Researcher: How does a small protein grip a surface that is mostly positive charge? This site is built from strands and loops rich in lysine, arginine and histidine, with only a small greasy patch among them. A binder needs acids to answer the charges and something oily for the patch, and burying a charge without a partner is costly. The target is a DUF6978 family protein from Lactobacillaceae, and the binder is an 83-residue minibinder.

Target sequence: MEQTLTQMINDLKKLITNNPDLIELPQHGQKICNHATSNSYEYLVDFTRNGHKVKKFTLQLRDGVNKSQVLIRLDVIGPEHSNPHGNYDYSDKVILTPHIHFADFPDYGVKVAFNLDDPYVKMGLIGDDLDNTKKIVQEFLKKINVANRLSLNIFDPEETSLNV

Starting binder: SELSEFEFDTMLNIFEDVYAPQFAAALGGDPDVAEFAALLREFAERYRQKGDGEEDSEEDRALFRRLMELYERALRKYERRQQ

A model of the two together, with the target as the first chain:
């Protein structure tokens, strides 16, 4: 089970297939589910925004066949996460967003959230980047090995609706 | 009995992406399936529109209970069709 999860998470040549030229980000209150494939597996890549009353923005990778299986979930803005007691560095800590979960984390899987600067995470997001939604999306696509990520235009309908 | 926000989001995704399409494909015009799909859409919209820290209303809880009733009926019909 963990070996398969790790193979899916680290699978190198995922291709977004439902719209190979465009990633459209959700409006507030929407979920958008994209399809991706590799030579080995099928995936779902989800983007979720809550309504205007709450700031929540989540990106995730799921198994495309066993669609209940979350593989990676990045919570950019949202509720804090309480890590369970255990034998690992953030035992019993409350982890504020942004944080990330991995299904293949030994023994705990997605029950443990990581701060983005943790060496386990290996993402290129830093402080100022967290205000740039399109950069966050591209770094997530890079993290999950979407090979056609640079060919995709990212359209954020909420960015064009933002005013000074 | 209390689902974390992560667990609840995952459950909602399963209902939207797995169960509703499977029920619709397998059971067609079944009234329980049609009502399940409609209530699921309404529930998901309400959930995603809630304000920060907003408590569940009795209307929200009633909608969820009804949704779960329809889910259970549709699931039993679906399982019979598969066997």
């Amino acid at each position: 089970m963990e070996q398969t999860l790790t193979q899916m998470i680290n699978d190198l040549k995922k291709l977004i297939t439902n719209n190979p030229d465009l990633i459209e980000l959700p409006q507030h209150g929407q979920k958008i589910c994209n399809h991706a494939t590799s030579n080995s597996y099928e995936y779902l890549v989800d983007f979720t925004r809550n309504g205007h009353k709450v700031k929540k923005f989540t990106l995730q990778l799921r198994d495309g066949v066993n669609k209940s299986q979350v593989l990676i979930r990045l919570d950019v803005i949202g509720p804090e996460h309480s890590n369970p007691h255990g034998n690992y560095d953030y035992s019993d800590k409350v982890i504020l967003t942004p944080h990330i979960h991995f299904a293949d984390f030994p023994d705990y899987g997605v029950k443990v959230a990581f701060n983005l600067d943790d060496p386990y995470v290996k993402m290129g997001l830093i402080g100022d980047d967290l205000d740039n939604t399109k950069k966050i999306v591209q770094e997530f696509l890079k993290k999950i090995n979407v090979a056609n990520r640079l060919s995709l235009n990212i359209f954020d309908p909420e960015e064009t609706s933002l005013n000074v | 009995s209390e689902l974390s926000e992560f667990e609840f989001d995952t459950m909602l995704n399963i209902f939207e992406d797995v169960y509703a399409p499977q029920f619709a494909a397998a059971l067609g015009g079944d009234p329980d399936v049609a009502e399940f799909a409609a209530l699921l859409r309404e529930f998901a919209e309400r959930y995603r529109q809630k304000g920060d820290g907003e408590e569940d209303s009795e209307e929200d809880r009633a909608l969820f209970r009804r949704l779960m009733e329809l889910y259970e009926r549709a699931l039993r019909k679906y399982e019979r069709r598969q066997q």

Modeller: In the starting model, helix 1 does most of the work. Its E5, D9, E16 and D17 form salt bridges with the target's K56, R73, K31 and R62, while F6 covers the greasy patch. Helix 2 and the loop after it lie along the target's G29 to V54 stretch. Every structure here is a model, and whether a replacement helps, hurts or leaves binding alone is likewise a computed judgment, not a measurement.

Researcher: Take E5→D + N13→S + R48→Q as the first variant. What do the old residues do?

Modeller: On helix 1, E5 bridges the target's K56 and rests on P79, and N13 hydrogen-bonds to K31. On helix 2, R48 lies over G29 and K31, close to a like charge. The variant comes out behind in the prediction, so the start stands. The model finds no dependable placement, so new contacts can't be read. One possible cause is that serine is too short to replace N13's hydrogen bond, but three replacements arrive together and none can be singled out.

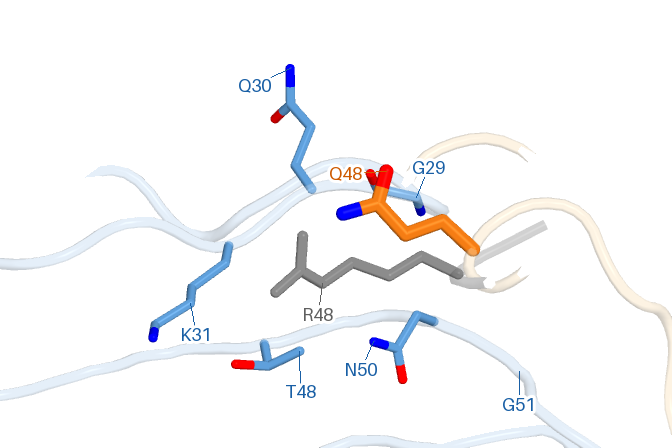
R48→Q, with the old side chain in gray, the new one in orange and the target's residues, including G29, K31 and G51, in blue. Here and below, any dashes link polar atoms that lie close in one sampled model; the text follows the consensus of the predictions, so the two can differ.

Researcher: Next, E16→D alone, in the middle of helix 1.

Modeller: E16 forms a salt bridge with the target's K31. Shortening it is predicted to diminish binding by a wide margin, and the start stays in place. The charge is unchanged, so the likely problem is reach: aspartate is one carbon shorter. The placement is too uncertain to confirm that.

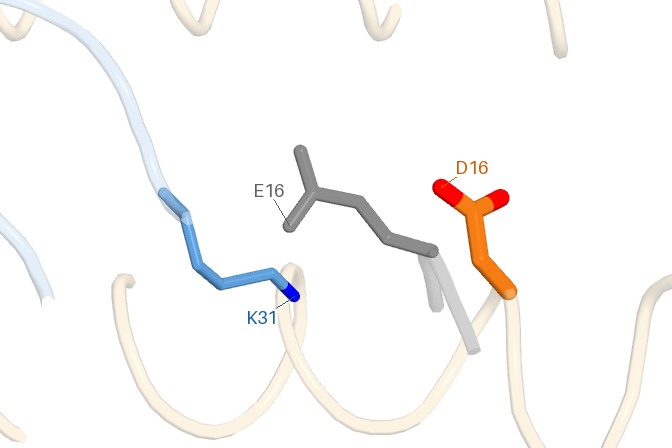
E16→D beside the target's K31, with the variant laid onto the earlier design's pose.

Researcher: What about E16→D + D17→E, which shortens one acid and lengthens its neighbour?

Modeller: D17 bridges both K31 and R62 of the target, next to E16's bridge to K31. This variant is also less likely to bind, by the model, though the drop is smaller than for E16→D alone. The start is kept. With no trustworthy pose, the contacts don't explain the difference.

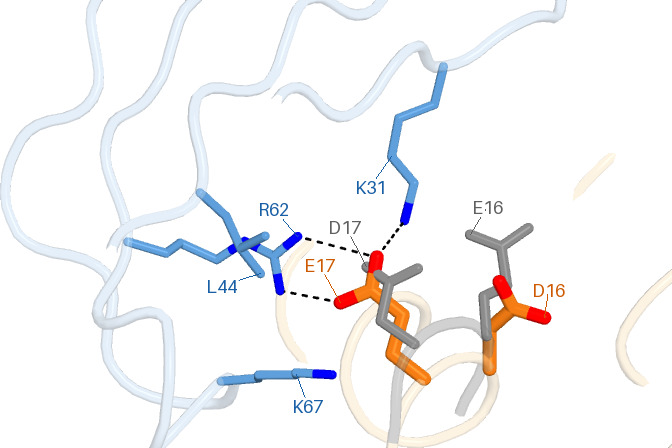
D17→E and E16→D near the target's K31, R62 and K67.

Researcher: N13→W, then, a large aromatic on helix 1.

Modeller: N13 hydrogen-bonds to the target's K31. The replacement comes out behind, and the start remains the best design so far. No reliable pose emerges. Tryptophan is probably too bulky for a spot that held a small polar side chain.

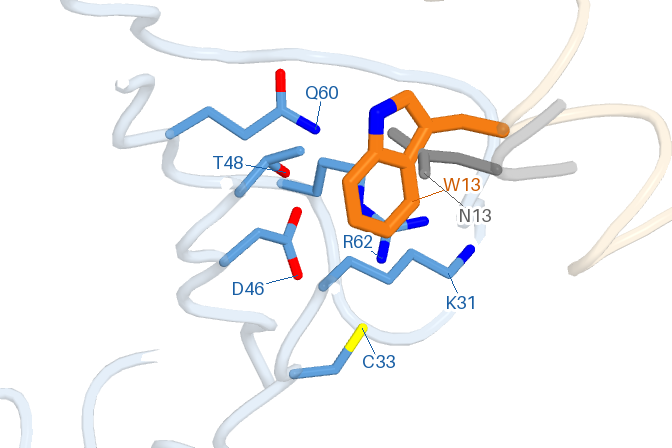
N13→W near the target's K31, Q60 and R62.

Researcher: Now E5→D + F6→L, at the start of helix 1.

Modeller: E5 bridges the target's K56 and touches P79; F6 covers V70, R73, H101 and V110. Together, these replacements are predicted to boost binding, and both are carried forward. D5 now bridges R73 as well as K56, despite sitting near the acidic D75. L6 gives up V70 but keeps the other three contacts, and the binder's Y47 gains a hydrogen bond to K56. The second salt bridge is a plausible reason, though the pair can't be separated.

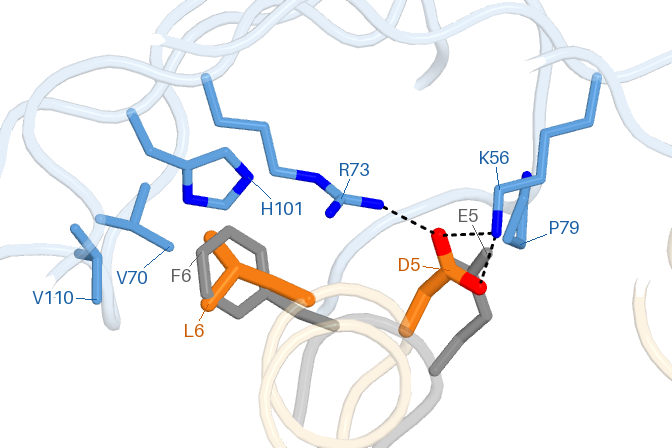
F6→L and E5→D near the target's K56, R73, P79 and H101.

Researcher: On that design, I14→K, further along helix 1.

Modeller: I14 rests on the target's S68. The variant comes out ahead in the prediction, and K14 is carried forward. K14 still touches S68, and nearby D17 now also touches K67. Perhaps a charged, flexible chain suits this polar spot better than an oily one, but the contacts change little.

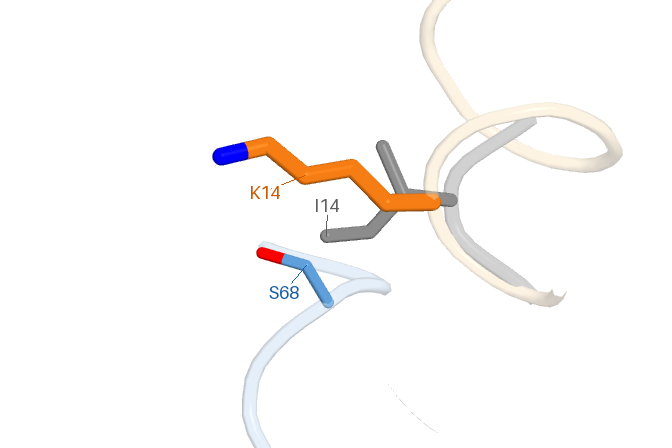
I14→K beside the target's S68.

Researcher: L6→Y, which trades the leucine for a ring with a hydroxyl?

Modeller: L6 packs against the target's R73, H101 and V110. Tyrosine is far less likely to bind, by the model, so L6 stays. The pose is unreliable; a larger, more polar side chain probably fits this greasy pocket poorly.

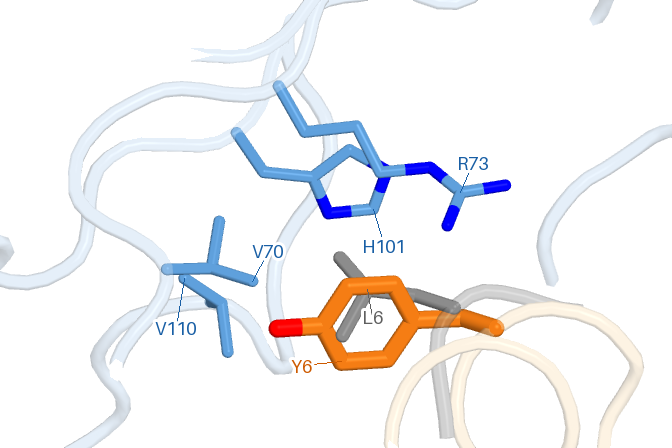
L6→Y near the target's V70, R73, H101 and V110.

Researcher: D5→E + L6→F + Q49→K puts the original pair back and adds a lysine on helix 2.

Modeller: D5 bridges the target's K56 and R73, L6 packs as before, and Q49 only brushes H28 and G29. The variant falls far behind in the prediction, and the best design so far is unchanged. F6 regains V70, but E5 keeps only the K56 bridge and Y47 loses its hydrogen bond. The lost R73 bridge may matter, with K49 a possible contributor.

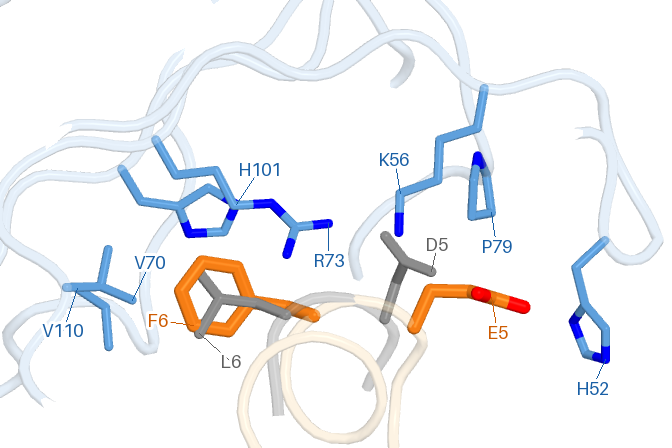
D5→E and L6→F near the target's K56, V70, R73 and P79.

Researcher: And D5→S + N13→D, which removes one acid and adds another?

Modeller: D5 holds the target's K56 and R73; N13 hydrogen-bonds to K31 and touches R62. The model expects much weaker binding, and neither replacement is kept. S5 manages only a hydrogen bond to K56. D13 does gain a salt bridge to K31 and a hydrogen bond to Q60, but the whole binder shifts. The new bridge apparently doesn't repay what is lost.

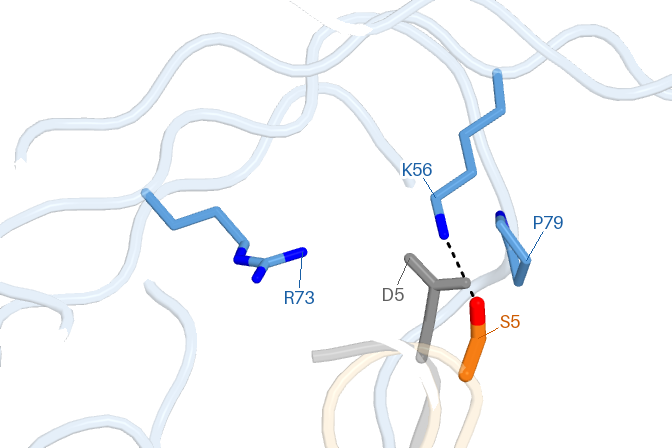
D5→S near the target's K56, R73 and P79.

Researcher: T10→N + A37→L, one on helix 1 and one on helix 2.

Modeller: T10 only grazes the target's S68 and V70, and A37 has no steady contact. The prediction barely moves, so the best design so far stays as it is. N10 hydrogen-bonds to the backbone of S68 and touches V70, while L37 still meets nothing. A new polar contact at the rim seems to add little here.

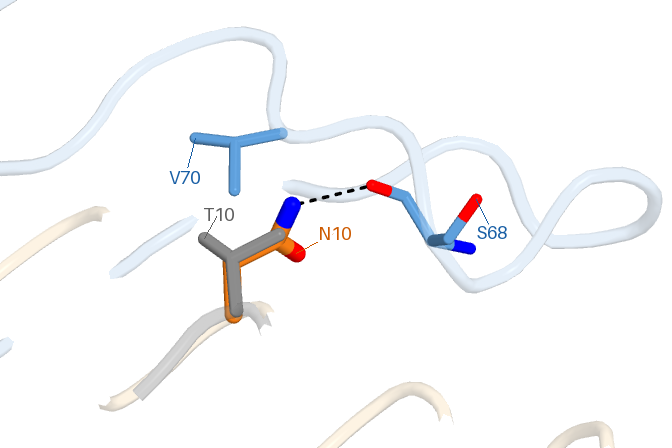
T10→N beside the target's S68 and V70.

Researcher: E16→D returns, now as E16→D + Y47→E + Q49→R.

Modeller: E16 bridges the target's K31, Y47 hydrogen-bonds to K56, and Q49 has only slight contact. The variant lands far behind in the prediction and is dropped. D16 hardly reaches K31, which fits the idea that aspartate is too short. E47 turns to H52 instead of K56, and R49 finds no steady partner. The blame can't be divided among the three.

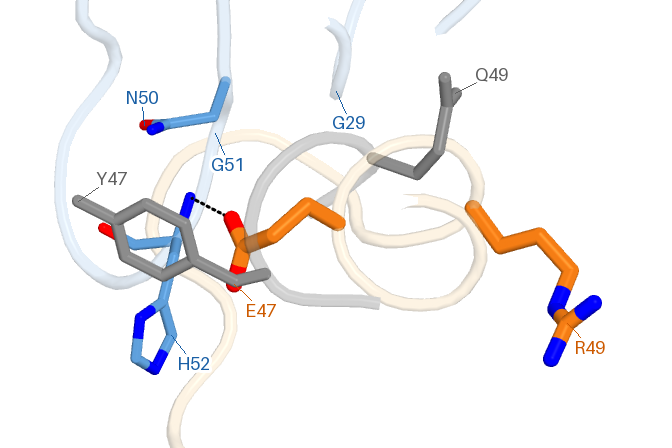
Y47→E and Q49→R near the target's G29, N50, G51 and H52, with the old binder laid onto the new pose.

Researcher: S4→T + A37→L + R48→L is the next set.

Modeller: S4, in the loop before helix 1, barely meets the target's H81. A37 faces no part of the target, and R48 lies over G29 and K31, close to a like charge. This variant comes out ahead, and all three replacements are carried forward. T4 now rests on H81, L48 packs on G29 and N50, and Q49 hydrogen-bonds to the backbone of G29. D17 loses its K31 bridge. Removing a positive charge from beside K31 is a reasonable explanation, but no variant isolates it.

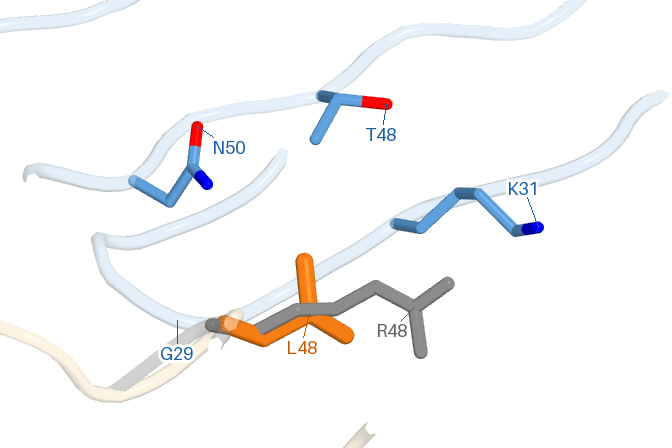
R48→L near the target's G29, K31, T48 and N50.

Researcher: Then L48→Q + D56→Q, on helix 2 and the loop after it.

Modeller: L48 packs on the target's G29 and N50, while D56 hydrogen-bonds to H52. The pair is predicted to diminish binding severely, so both old residues stay. Q48 keeps G29 but loses N50, Q56 loses H52, and Q49's hydrogen bond disappears. Uncharged glutamine may answer the histidine less well than aspartate, though either replacement could be responsible.

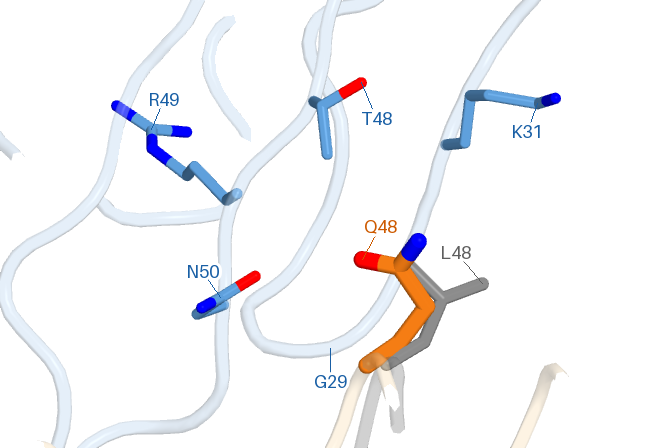
L48→Q near the target's G29, K31, R49 and N50.

Researcher: L48→E + G51→A puts an acid at the same helix position.

Modeller: L48 has the contacts just described, and the binder's G51 pairs backbone to backbone with the target's H52. The variant is much less likely to bind, by the model, and is set aside. No settled pose shows why. The added methyl of alanine may crowd the close backbone contact, but E48 is equally suspect.

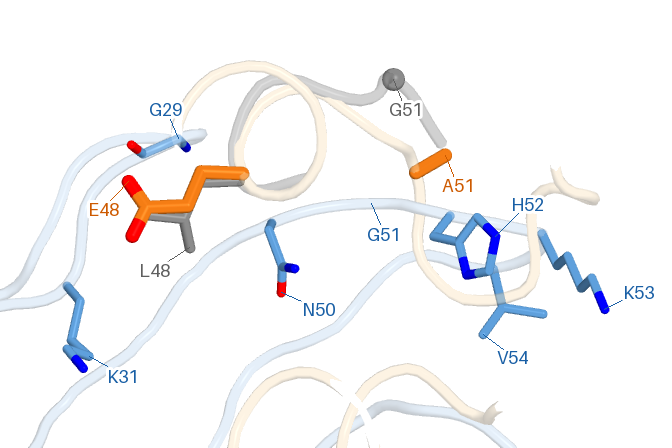
L48→E and G51→A near the target's G29, K31, G51 and H52, with the variant laid onto the earlier design's pose.

Researcher: N13→R, alone?

Modeller: N13 hydrogen-bonds to the target's K31 and touches R62. Arginine drops the variant far behind, and N13 remains. The pose is not dependable, but a positive charge beside K31 and R62 should be repelled.

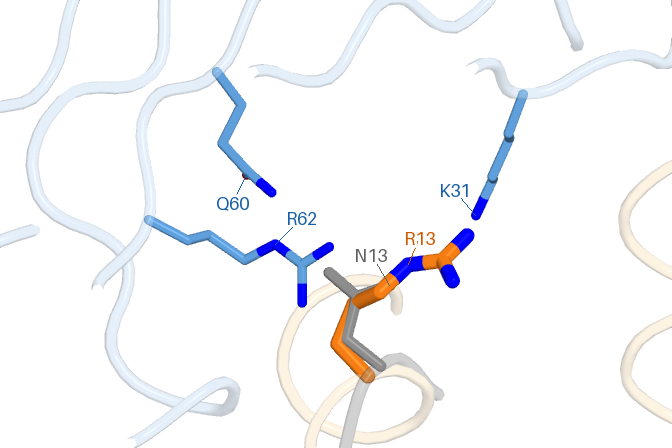
N13→R near the target's K31, Q60 and R62.

Researcher: K50→G + E54→K + E55→D, all in the loop after helix 2.

Modeller: K50 uses its backbone to hold the target's H28 and G51 and also touches H52. E54 pairs with K53 through its backbone, and E55 rests on K53. Even so, the prediction is about level, and the best design so far keeps its loop. All those contacts fade, while L48 gains Q30 and backbone hydrogen bonds to N50 and G51. The gains may offset the losses.

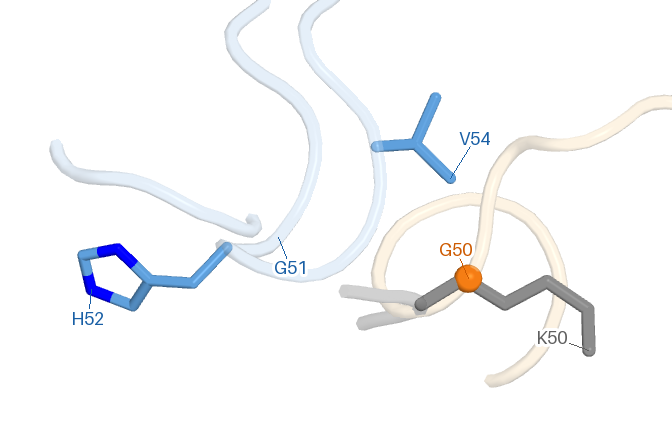
K50→G near the target's G51, H52 and V54.

Researcher: And L6→E + K50→R + E69→A?

Modeller: L6 packs on the target's R73, H101 and V110, K50 holds the loop as before, and E69 on helix 3 has no steady contact. The variant comes out far behind and is not adopted. Without a clear pose, the likeliest reason is that a charged side chain suits the greasy patch badly, even with R73 nearby.

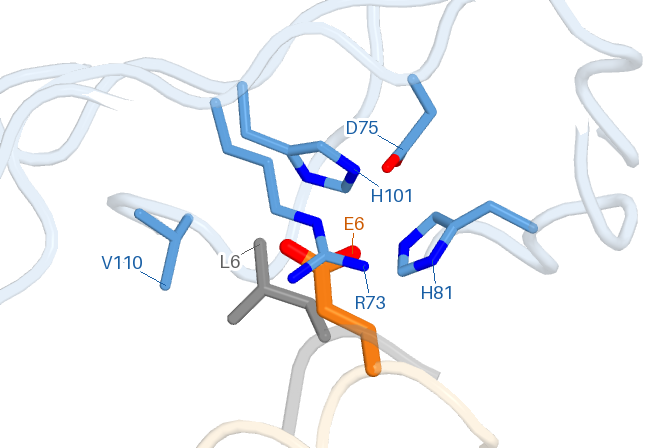
L6→E near the target's R73, D75, H101 and V110, with the variant laid onto the earlier design's pose.

Researcher: Which design leads overall?

Modeller: The one carrying S4→T, E5→D, F6→L, I14→K, A37→L and R48→L, predicted to be far ahead of the start.

Final binder: SELTDLEFDTMLNKFEDVYAPQFAAALGGDPDVAEFLALLREFAERYLQKGDGEEDSEEDRALFRRLMELYERALRKYERRQQ

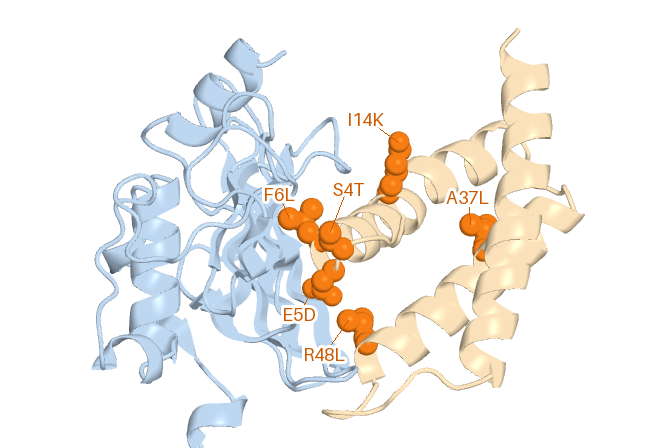
The whole final complex, with the target in pale blue, the binder in pale orange and the side chains that differ from the start as orange spheres.

Researcher: So what does this target want from a binder?

Modeller: The predictions favor a helix 1 that places acids of the right length against the target's basic residues. Position 5 favors aspartate, which reaches both K56 and R73; glutamate and serine do worse, though always alongside other replacements. Position 16 favors glutamate, since aspartate falls behind alone and in company. D9 bridges K56 and R73 throughout but is never varied.

Position 6 wants a compact, oily side chain: tyrosine fails alone, and phenylalanine and glutamate fail in combinations. Position 13 wants a small, neutral asparagine. Tryptophan and arginine each fail alone there, while serine and aspartate fail in mixed sets. Position 14 prefers lysine to isoleucine.

On helix 2, leucine at 48 looks best, but every test there includes other replacements. The loop from 50 to 55 tolerates some change, though G51 and D56 are best left alone until tested singly. Above all, avoid placing positive charge beside K31 and R62, or polar groups over the greasy patch.